# Reading a Nanobody Interface: A Binder for a TumE Family Protein

The target is a TumE family protein from Halorussus, part of a toxin-antitoxin system; the sequence below may be only one domain of it. The binder is a nanobody, a single antibody domain that contacts its target mainly through three loops, CDR1, CDR2 and CDR3. Residues in both chains are numbered sequentially along the sequences shown.

Target sequence: MNLENNPRFEFRDGSFVEVSVTRVPESQIHDLGIKYSFQFVNPDGTPVLRYDNAHGVHERHEGDGDGAPIEYEGNVEAHLERFFDEVEELRR

Starting binder sequence: QVQLQESGGGLVQAGGSLRLSCAASGSAVSKYPMTWYRQAPGKQREWVATMTKSGNKFYASSVEGRFTLSRDNAKNTVYLQMNSLKPEDTAVYYCNLFRDVVDYWGQGTQVTVSS

The site on the target has three parts. One is a helix with an acidic face (E77, E81, D85, E88) and hydrophobic residues among the acids (V76, L80, F84). The second is a set of strands offering F9, F11, V21, R23 and I34. The third is the N-terminal loop, M1 to L3.

In the starting model, binder CDR1 residues Y32 and P33 packed against E77. CDR2 lay along the acidic helix, with T52, K53, S54 and N56 near E81 and D85. In CDR3, F98 and V101 filled the hydrophobic ground between helix and strands, while D103 held the N-terminal loop. Structures and outcomes alike were computed, not measured, so whether any of these designs really binds is unknown.

Each variant below is compared with the parent, meaning the best design so far.

## 1. N56K/F98M

Think of N56K/F98M as a severe downgrade to predicted binding. In the parent, N56 in CDR2 hydrogen-bonded to target D85, and F98 in CDR3 packed on L3, V21, V76 and E77. The variant gave no trustworthy placement on the target, so its new contacts cannot be read. A lysine near D85 is reasonable on charge alone; the loss of the aromatic ring at 98 may have mattered more, though the pair was not separated. The parent stayed as it was.

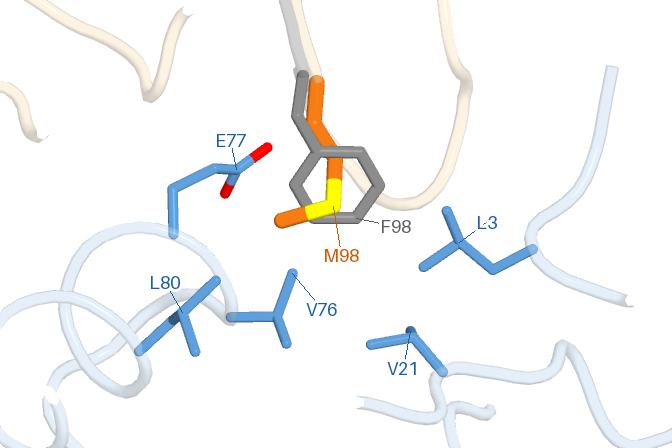
Close-up of F98M, with the old side chain in gray, the new one in orange and target residues L3, V21, V76, E77 and L80 in blue. These views use one predicted model apiece and draw its polar contacts as dashes; only those that persist from model to model count as bonds in the text.

## 2. V101L/D103N

With V101L/D103N in place, the binder plausibly binds the target much worse, according to the prediction. V101 had packed on target V21, R23 and I34. D103 had packed on N2, and its side chain had hydrogen-bonded to the backbone of L3. The variant's pose could not be trusted. V101L is a mild change, one hydrophobic side chain for a slightly larger one, whereas D103N removes a negative charge. That makes D103N the likelier problem, but only by inference. The parent was kept.

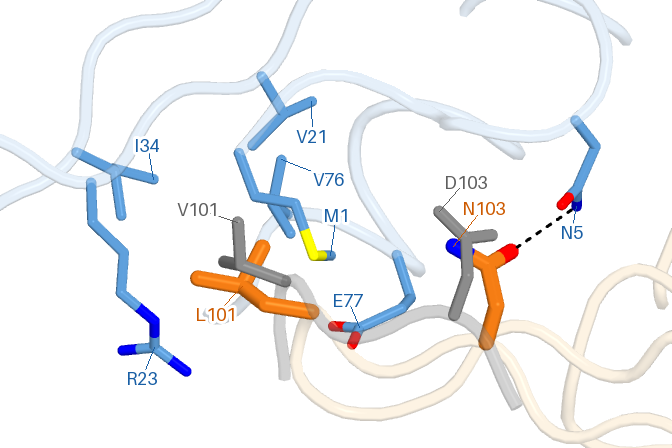
Close-up of V101L and D103N, with target residues M1, N5, V21, R23, I34, V76 and E77.

## 3. F98D/V101I

The F98D/V101I variant may well bind the target far less tightly than the parent, on the computed ranking. Both mutations fell in the hydrophobic part of CDR3: F98 against L3, V21, V76 and E77, and V101 against V21, R23 and I34. Again no dependable complex emerged. The probable reason is F98D, which would put a charged side chain among hydrophobic residues and close to the like-charged E77. V101I kept the hydrophobic character, so it is less suspect, but it was not tested alone. Neither mutation was carried forward.

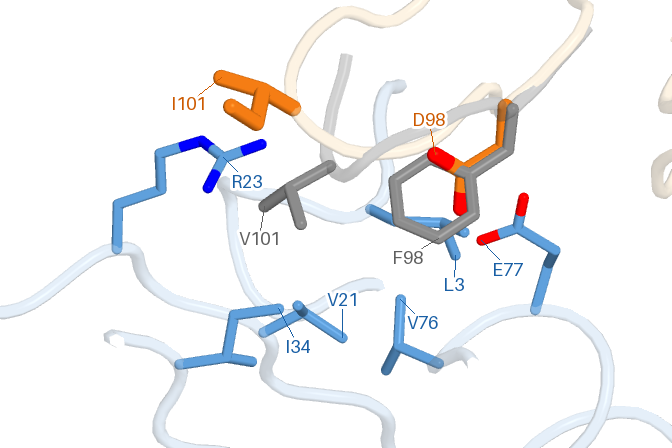
Close-up of F98D and V101I, laid onto the earlier design's pose, with target residues L3, V21, R23, I34, V76 and E77.

## 4. F98W/D100E

F98W/D100E yielded a binder that, compared to the parent, was predicted to grip the target far less firmly. F98 was the same hydrophobic anchor as before. D100 hydrogen-bonded through its backbone to target R23, while its acidic side chain sat uncomfortably near E77. The model did not settle on a convincing arrangement. Both new side chains are larger than the old ones, so crowding is a fair guess; D100E also kept the negative charge near E77. The parent remained unchanged.

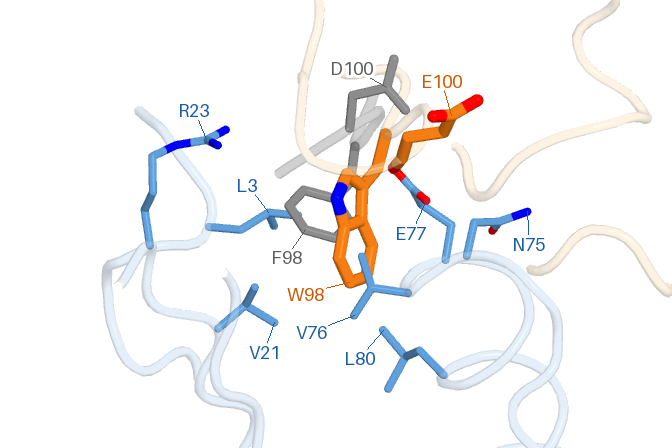
Close-up of F98W and D100E, with target residues L3, V21, R23, N75, V76, E77 and L80.

## 5. S54Y/D103G

As a result of S54Y/D103G, predicted affinity decreased sharply. S54 in CDR2 had hydrogen-bonded to E81 through its backbone, and to E81 and D85 besides. D103 had held the backbone of L3. The new complex was too uncertain to interpret. Glycine has no side chain with which to replace D103's hydrogen bond, and that is the simplest explanation, although the much bulkier tyrosine at 54 could also have contributed. Both mutations were dropped.

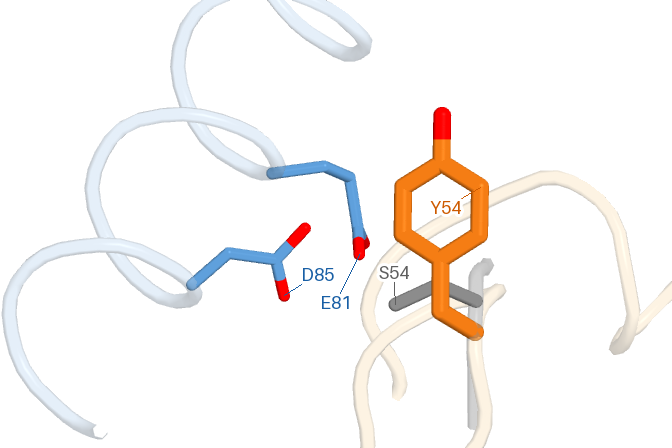
Close-up of S54Y, with target residues E81 and D85.

## 6. N96V/R99K

In the modelled complex, the N96V/R99K variant bound less favorably than the parent. This time the pose was readable. Both positions lie in CDR3 and both were peripheral: N96 made slight contact with target N2, and R99 with E77. Afterwards V96 lightly touched M1 instead, and K99 still grazed E77. R99K preserved the positive charge, while N96V gave up a polar side chain. Contacts this small do not really explain the drop. The parent stayed in place.

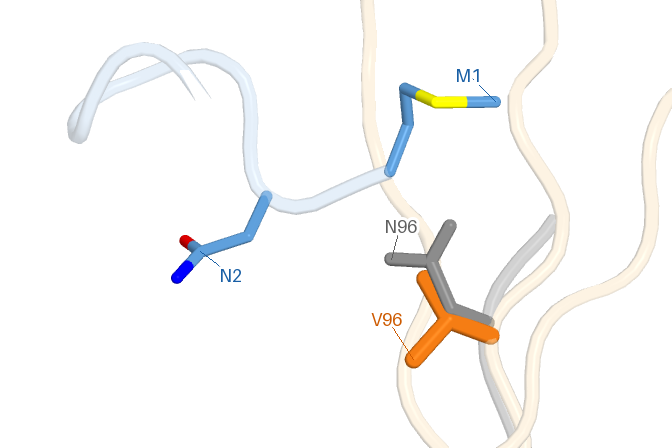
Close-up of N96V, with target residues M1 and N2.

## 7. N56H/F98W

Think of N56H/F98W as a downgrade to predicted binding. On paper the contacts grew. H56 kept the hydrogen bond to D85 and also packed on it, and W98 held all of F98's partners while adding M1 and L80. The one recorded loss was elsewhere, where framework residue W47 no longer packed on F11. The contact list therefore does not account for the result. At most, the larger tryptophan may have disturbed the fit around it. More contacts did not mean better predicted binding, and the parent was retained.

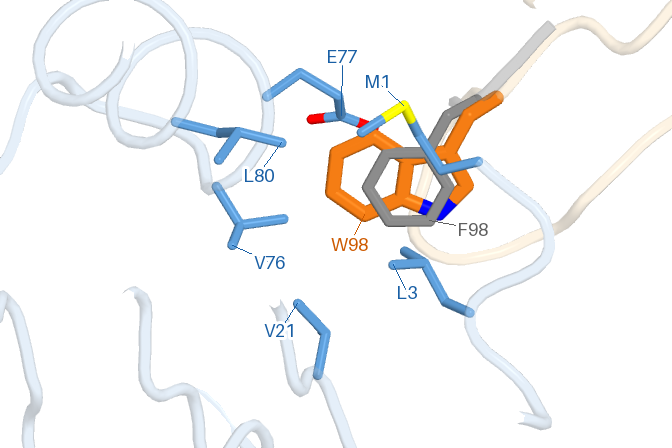
Close-up of F98W, with target residues M1, L3, V21, V76, E77 and L80.

## 8. Y32M/V101S

With Y32M/V101S in place, the binder was predicted to bind the target much worse. Y32 in CDR1 had packed on E77, and V101 had packed on V21, R23 and I34. No reliable pose came back. V101S swapped a hydrophobic side chain for a small polar one where the target offers V21 and I34, which is a plausible cause. Y32M also removed an aromatic ring, and its share is unknown. The parent was unchanged.

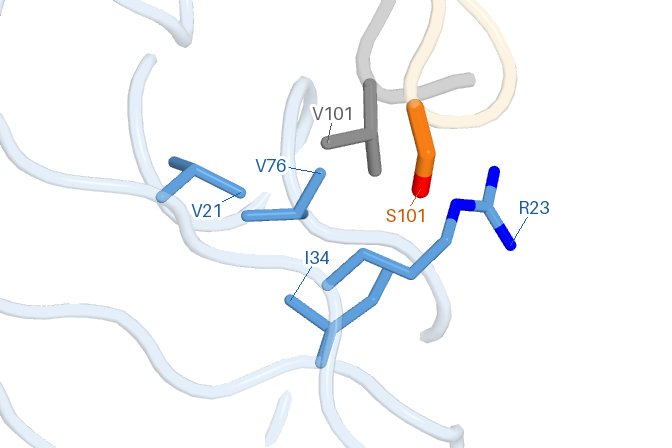
Close-up of V101S, with target residues V21, R23, I34 and V76.

## 9. Y59T/F98L

The Y59T/F98L variant may well bind the target far less tightly than the parent, as modelled. Y59, at the end of CDR2, made only light contact with target E10 and F11; F98 was the central CDR3 anchor. The placement was again unreliable. F98L stayed hydrophobic but lost the ring, which suggests that greasiness alone may not be enough at 98. Because Y59T was present too, that remains a suggestion. The parent was kept.

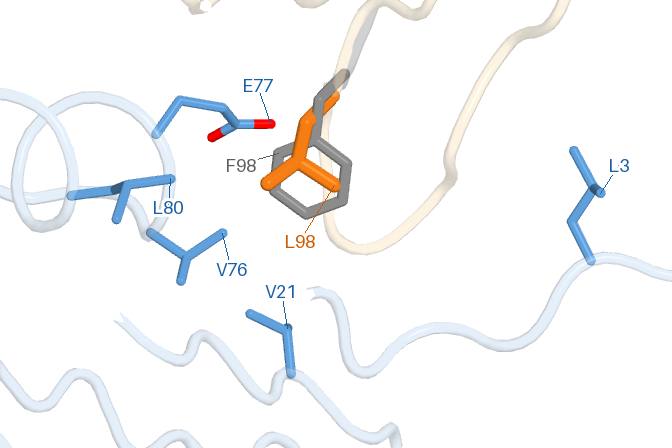
Close-up of F98L, with target residues L3, V21, V76, E77 and L80.

## 10. R99Y/D103T

R99Y/D103T yielded a binder that was predicted to grip the target far less firmly than the parent. R99 had only grazed E77, whereas D103 packed on N2 and hydrogen-bonded to the backbone of L3. The model offered no believable complex. Threonine can still form hydrogen bonds but carries no charge, so the missing carboxylate at 103 is a reasonable suspect. R99Y also removed a positive charge near an acid. Neither mutation was adopted.

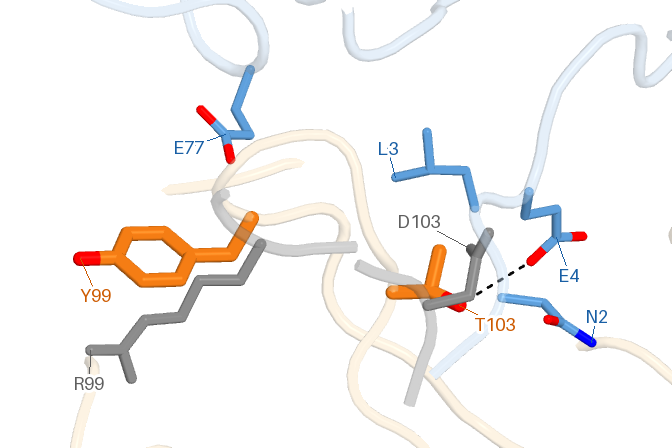
Close-up of R99Y and D103T, with target residues N2, L3, E4 and E77.

## 11. P33I/V101L

As a result of P33I/V101L, predicted affinity increased. P33 in CDR1 had packed on E77; I33 packed instead on M1, L80 and F84. L101 moved its packing from V21, R23 and I34 to V76, and D100 lost its backbone hydrogen bond to R23. The likely gain was a hydrophobic side chain at 33 meeting hydrophobic partners, but the two mutations were not tested apart. V101L had also appeared earlier beside D103N, so its effect may depend on its company. Both I33 and L101 entered the new parent.

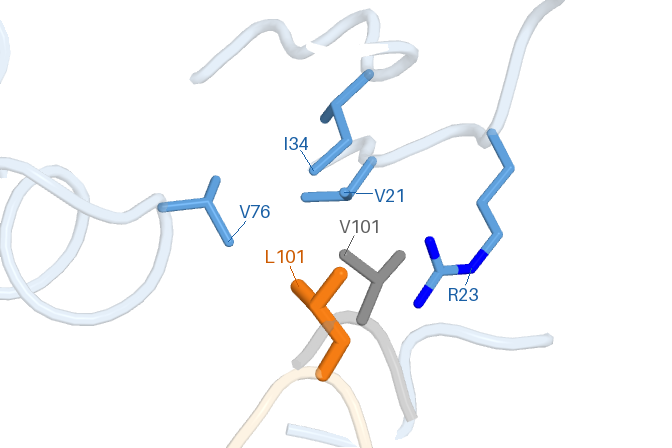
Close-up of V101L, with target residues V21, R23, I34 and V76.

## 12. T52I/D103E

In the modelled complex, the T52I/D103E variant bound far less favorably than the parent. In this parent, T52 hydrogen-bonded to E81 and packed on E81 and F84. I52 kept the packing but lost the hydrogen bond, and S54's backbone bond to E81 disappeared as well. E103 still packed on M1, N2 and L3 and hydrogen-bonded to the backbone of N2 and L3, though no longer to that of M1. A nonpolar side chain facing an acid is one likely cost, but it hardly explains so large a drop. The parent stood.

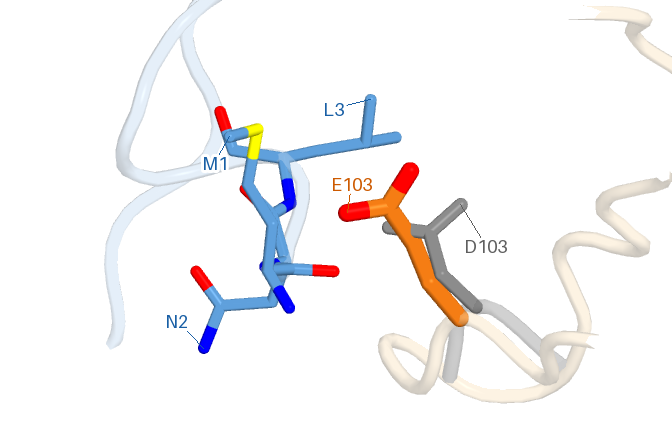
Close-up of D103E, with target residues M1, N2 and L3.

## 13. Y32H/D103N

Think of Y32H/D103N as a severe downgrade to predicted binding. H32 kept packing on E77 and gained a hydrogen bond to it. D103, however, had hydrogen-bonded to the backbone of M1, N2 and L3, and N103 merely packed on M1. Framework residue Y37 also lost its hydrogen bond to the backbone of M1. Asparagine is close to aspartate in size but uncharged, so the charge probably helps at 103. The parent was not replaced.

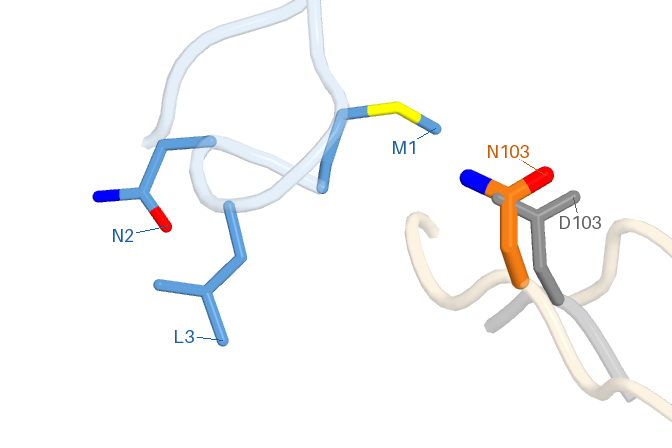
Close-up of D103N, with target residues M1, N2 and L3.

## 14. Y32E/T52N

With Y32E/T52N in place, the binder was predicted to bind the target much worse. Y32 had packed on E77; E32 set a second negative charge beside it. N52 kept its packing on E81 and exchanged the hydrogen bond to E81 for one to D85. K53 gained a salt bridge with E77, but I33 lost its packing on F84, and S54 its backbone bond to E81. Repulsion between like charges at 32 is the plainest explanation. The parent was unchanged.

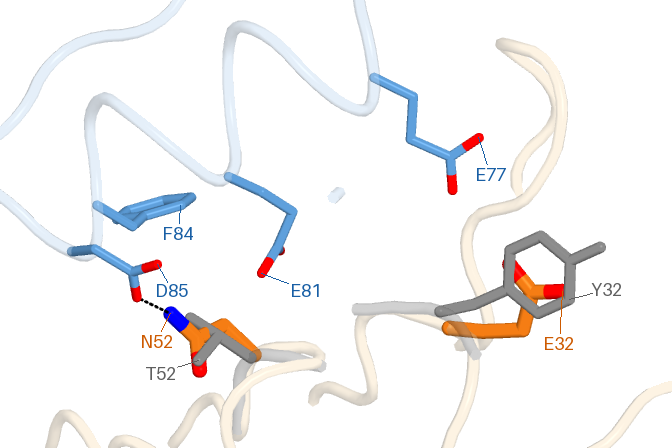
Close-up of Y32E and T52N, with target residues E77, E81, F84 and D85.

## 15. T35F/K53S

The T35F/K53S variant may well bind the target more tightly than the parent, on the computed ranking. T35, at the end of CDR1, had only brushed M1; F35 packed on M1 and F9. S53 kept the backbone hydrogen bond to E81 and added another hydrogen bond to it. Nearby, T52 switched its hydrogen bond from E81 to D85, and binder E64 formed a salt bridge with target R12. An aromatic ring at 35 suits the hydrophobic M1 and F9, though K53S may share the credit. F35 and S53 both joined the parent.

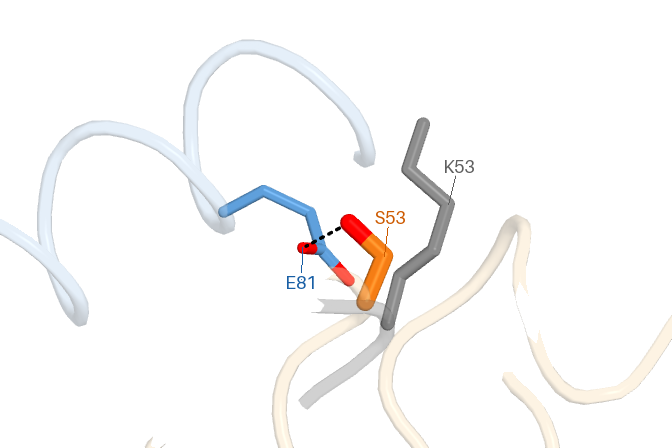
Close-up of K53S, with target residue E81.

## 16. N56L/F98P

N56L/F98P yielded a binder that was predicted to grip the target less firmly than the parent. N56 had hydrogen-bonded to D85 and packed on E88; L56 could only pack on those two acids. P98 kept contact with M1 and E77 but lost L3 and V76. L101 picked up L3 and a backbone hydrogen bond to E77, while Y37 lost its contacts with M1 and N2. Proline is smaller than phenylalanine and not aromatic, which probably cost some packing. The parent was retained.

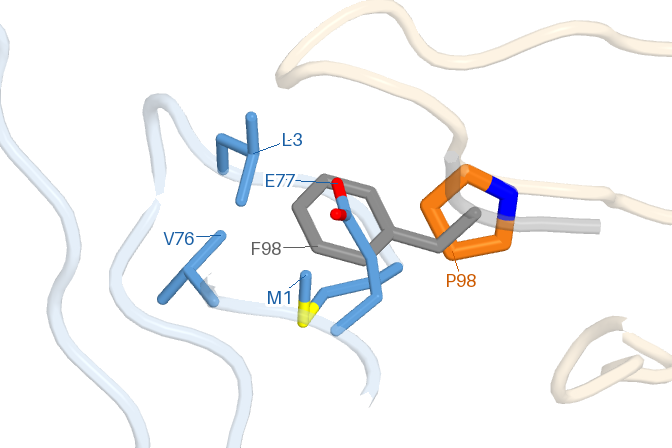
Close-up of F98P, with target residues M1, L3, V76 and E77.

## 17. Y32R/I33M

As a result of Y32R/I33M, predicted affinity increased. In this parent, Y32 only skimmed E77 and E81; R32 formed a salt bridge with E77. M33 packed on L80, E81 and F84, exactly as I33 had. T52 gained packing on D85 and lost it on F84. The opposite charge at 32 is the clearest new feature, but M33 came with it and may have contributed. R32 and M33 were both carried into the new parent.

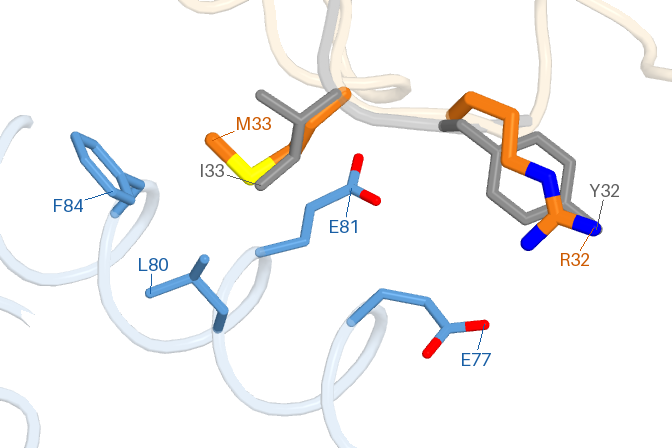
Close-up of Y32R and I33M, with target residues E77, L80, E81 and F84.

## 18. M33I/D103N

In the modelled complex, the M33I/D103N variant bound less favorably than the parent. I33 still packed on E81 and F84 and gained a backbone hydrogen bond to E81, but lost L80. N103 kept only faint contact with M1, N2 and L3 where D103 had hydrogen-bonded to all three backbones. Y37 lost its contacts with M1 and N2, and F98 its packing on E77. The loss of charge at 103 again looks important, though M33I may have added to the cost. The parent held.

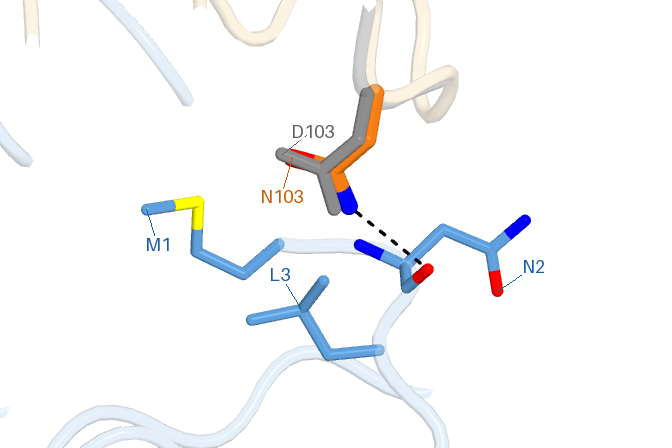
Close-up of D103N, with target residues M1, N2 and L3.

## 19. R32L/D100G

Think of R32L/D100G as a roughly neutral edit for predicted binding. L32 gave up the salt bridge and only grazed E77 and E81. G100 kept the backbone hydrogen bond to E77 while removing the acidic side chain that had sat near that same residue. Losing a favorable charge pair and an unfavorable one together may have balanced out. With no clear gain, the parent was kept.

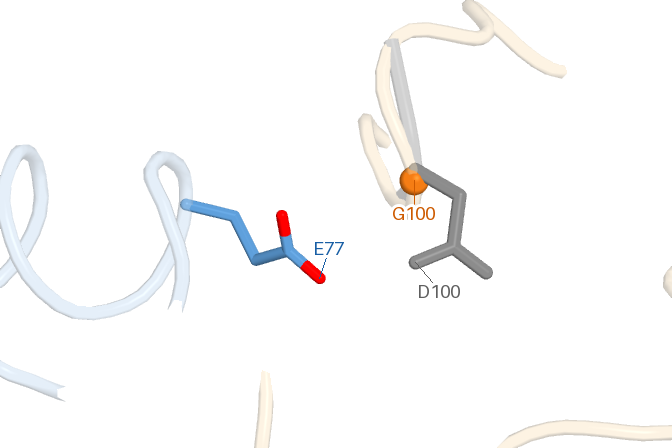
Close-up of D100G, with target residue E77.

## The final design

The overall best was therefore the Y32R/I33M variant. Relative to the start it carries Y32R, P33M, T35F, K53S and V101L, and it was predicted to bind far better.

Final binder sequence: QVQLQESGGGLVQAGGSLRLSCAASGSAVSKRMMFWYRQAPGKQREWVATMTSSGNKFYASSVEGRFTLSRDNAKNTVYLQMNSLKPEDTAVYYCNLFRDLVDYWGQGTQVTVSS

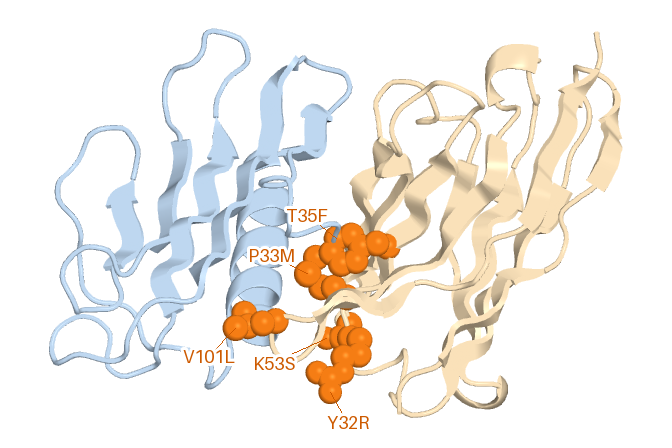
The whole final complex, with the target in pale blue, the binder in pale orange and the side chains that differ from the start as orange spheres.

## What this target wants from a binder

The predictions favor a binder that matches each part of the site with its own chemistry.

Against the acidic helix, they favor small polar side chains in CDR2. In the final model T52, S53, S54 and N56 all hydrogen-bond to E81 or D85. Every replacement tried at 52, 54 and 56 came in a variant that ranked worse, always with a partner mutation. At 32, arginine can pair with E77, but leucine did about as well alongside D100G, so the salt bridge looks helpful rather than essential. A negative charge there is best avoided.

For the hydrophobic patches, they favor a flexible or branched hydrophobic residue at 33 to reach L80 and F84, phenylalanine at 35 for M1 and F9, and leucine at 101. Phenylalanine at 98 is worth keeping: methionine, leucine, tryptophan, proline and aspartate all appeared in variants that ranked worse, though never alone.

At the N-terminal loop, they favor aspartate at 103, whose side chain holds the backbone of M1, N2 and L3. Asparagine, glycine, threonine and glutamate all coincided with losses, asparagine three times with three different partners. No variant isolated the position, but the pattern is consistent. The general lesson is to keep these anchors, improve the weaker contacts around them, and not assume that a longer contact list means a better binder.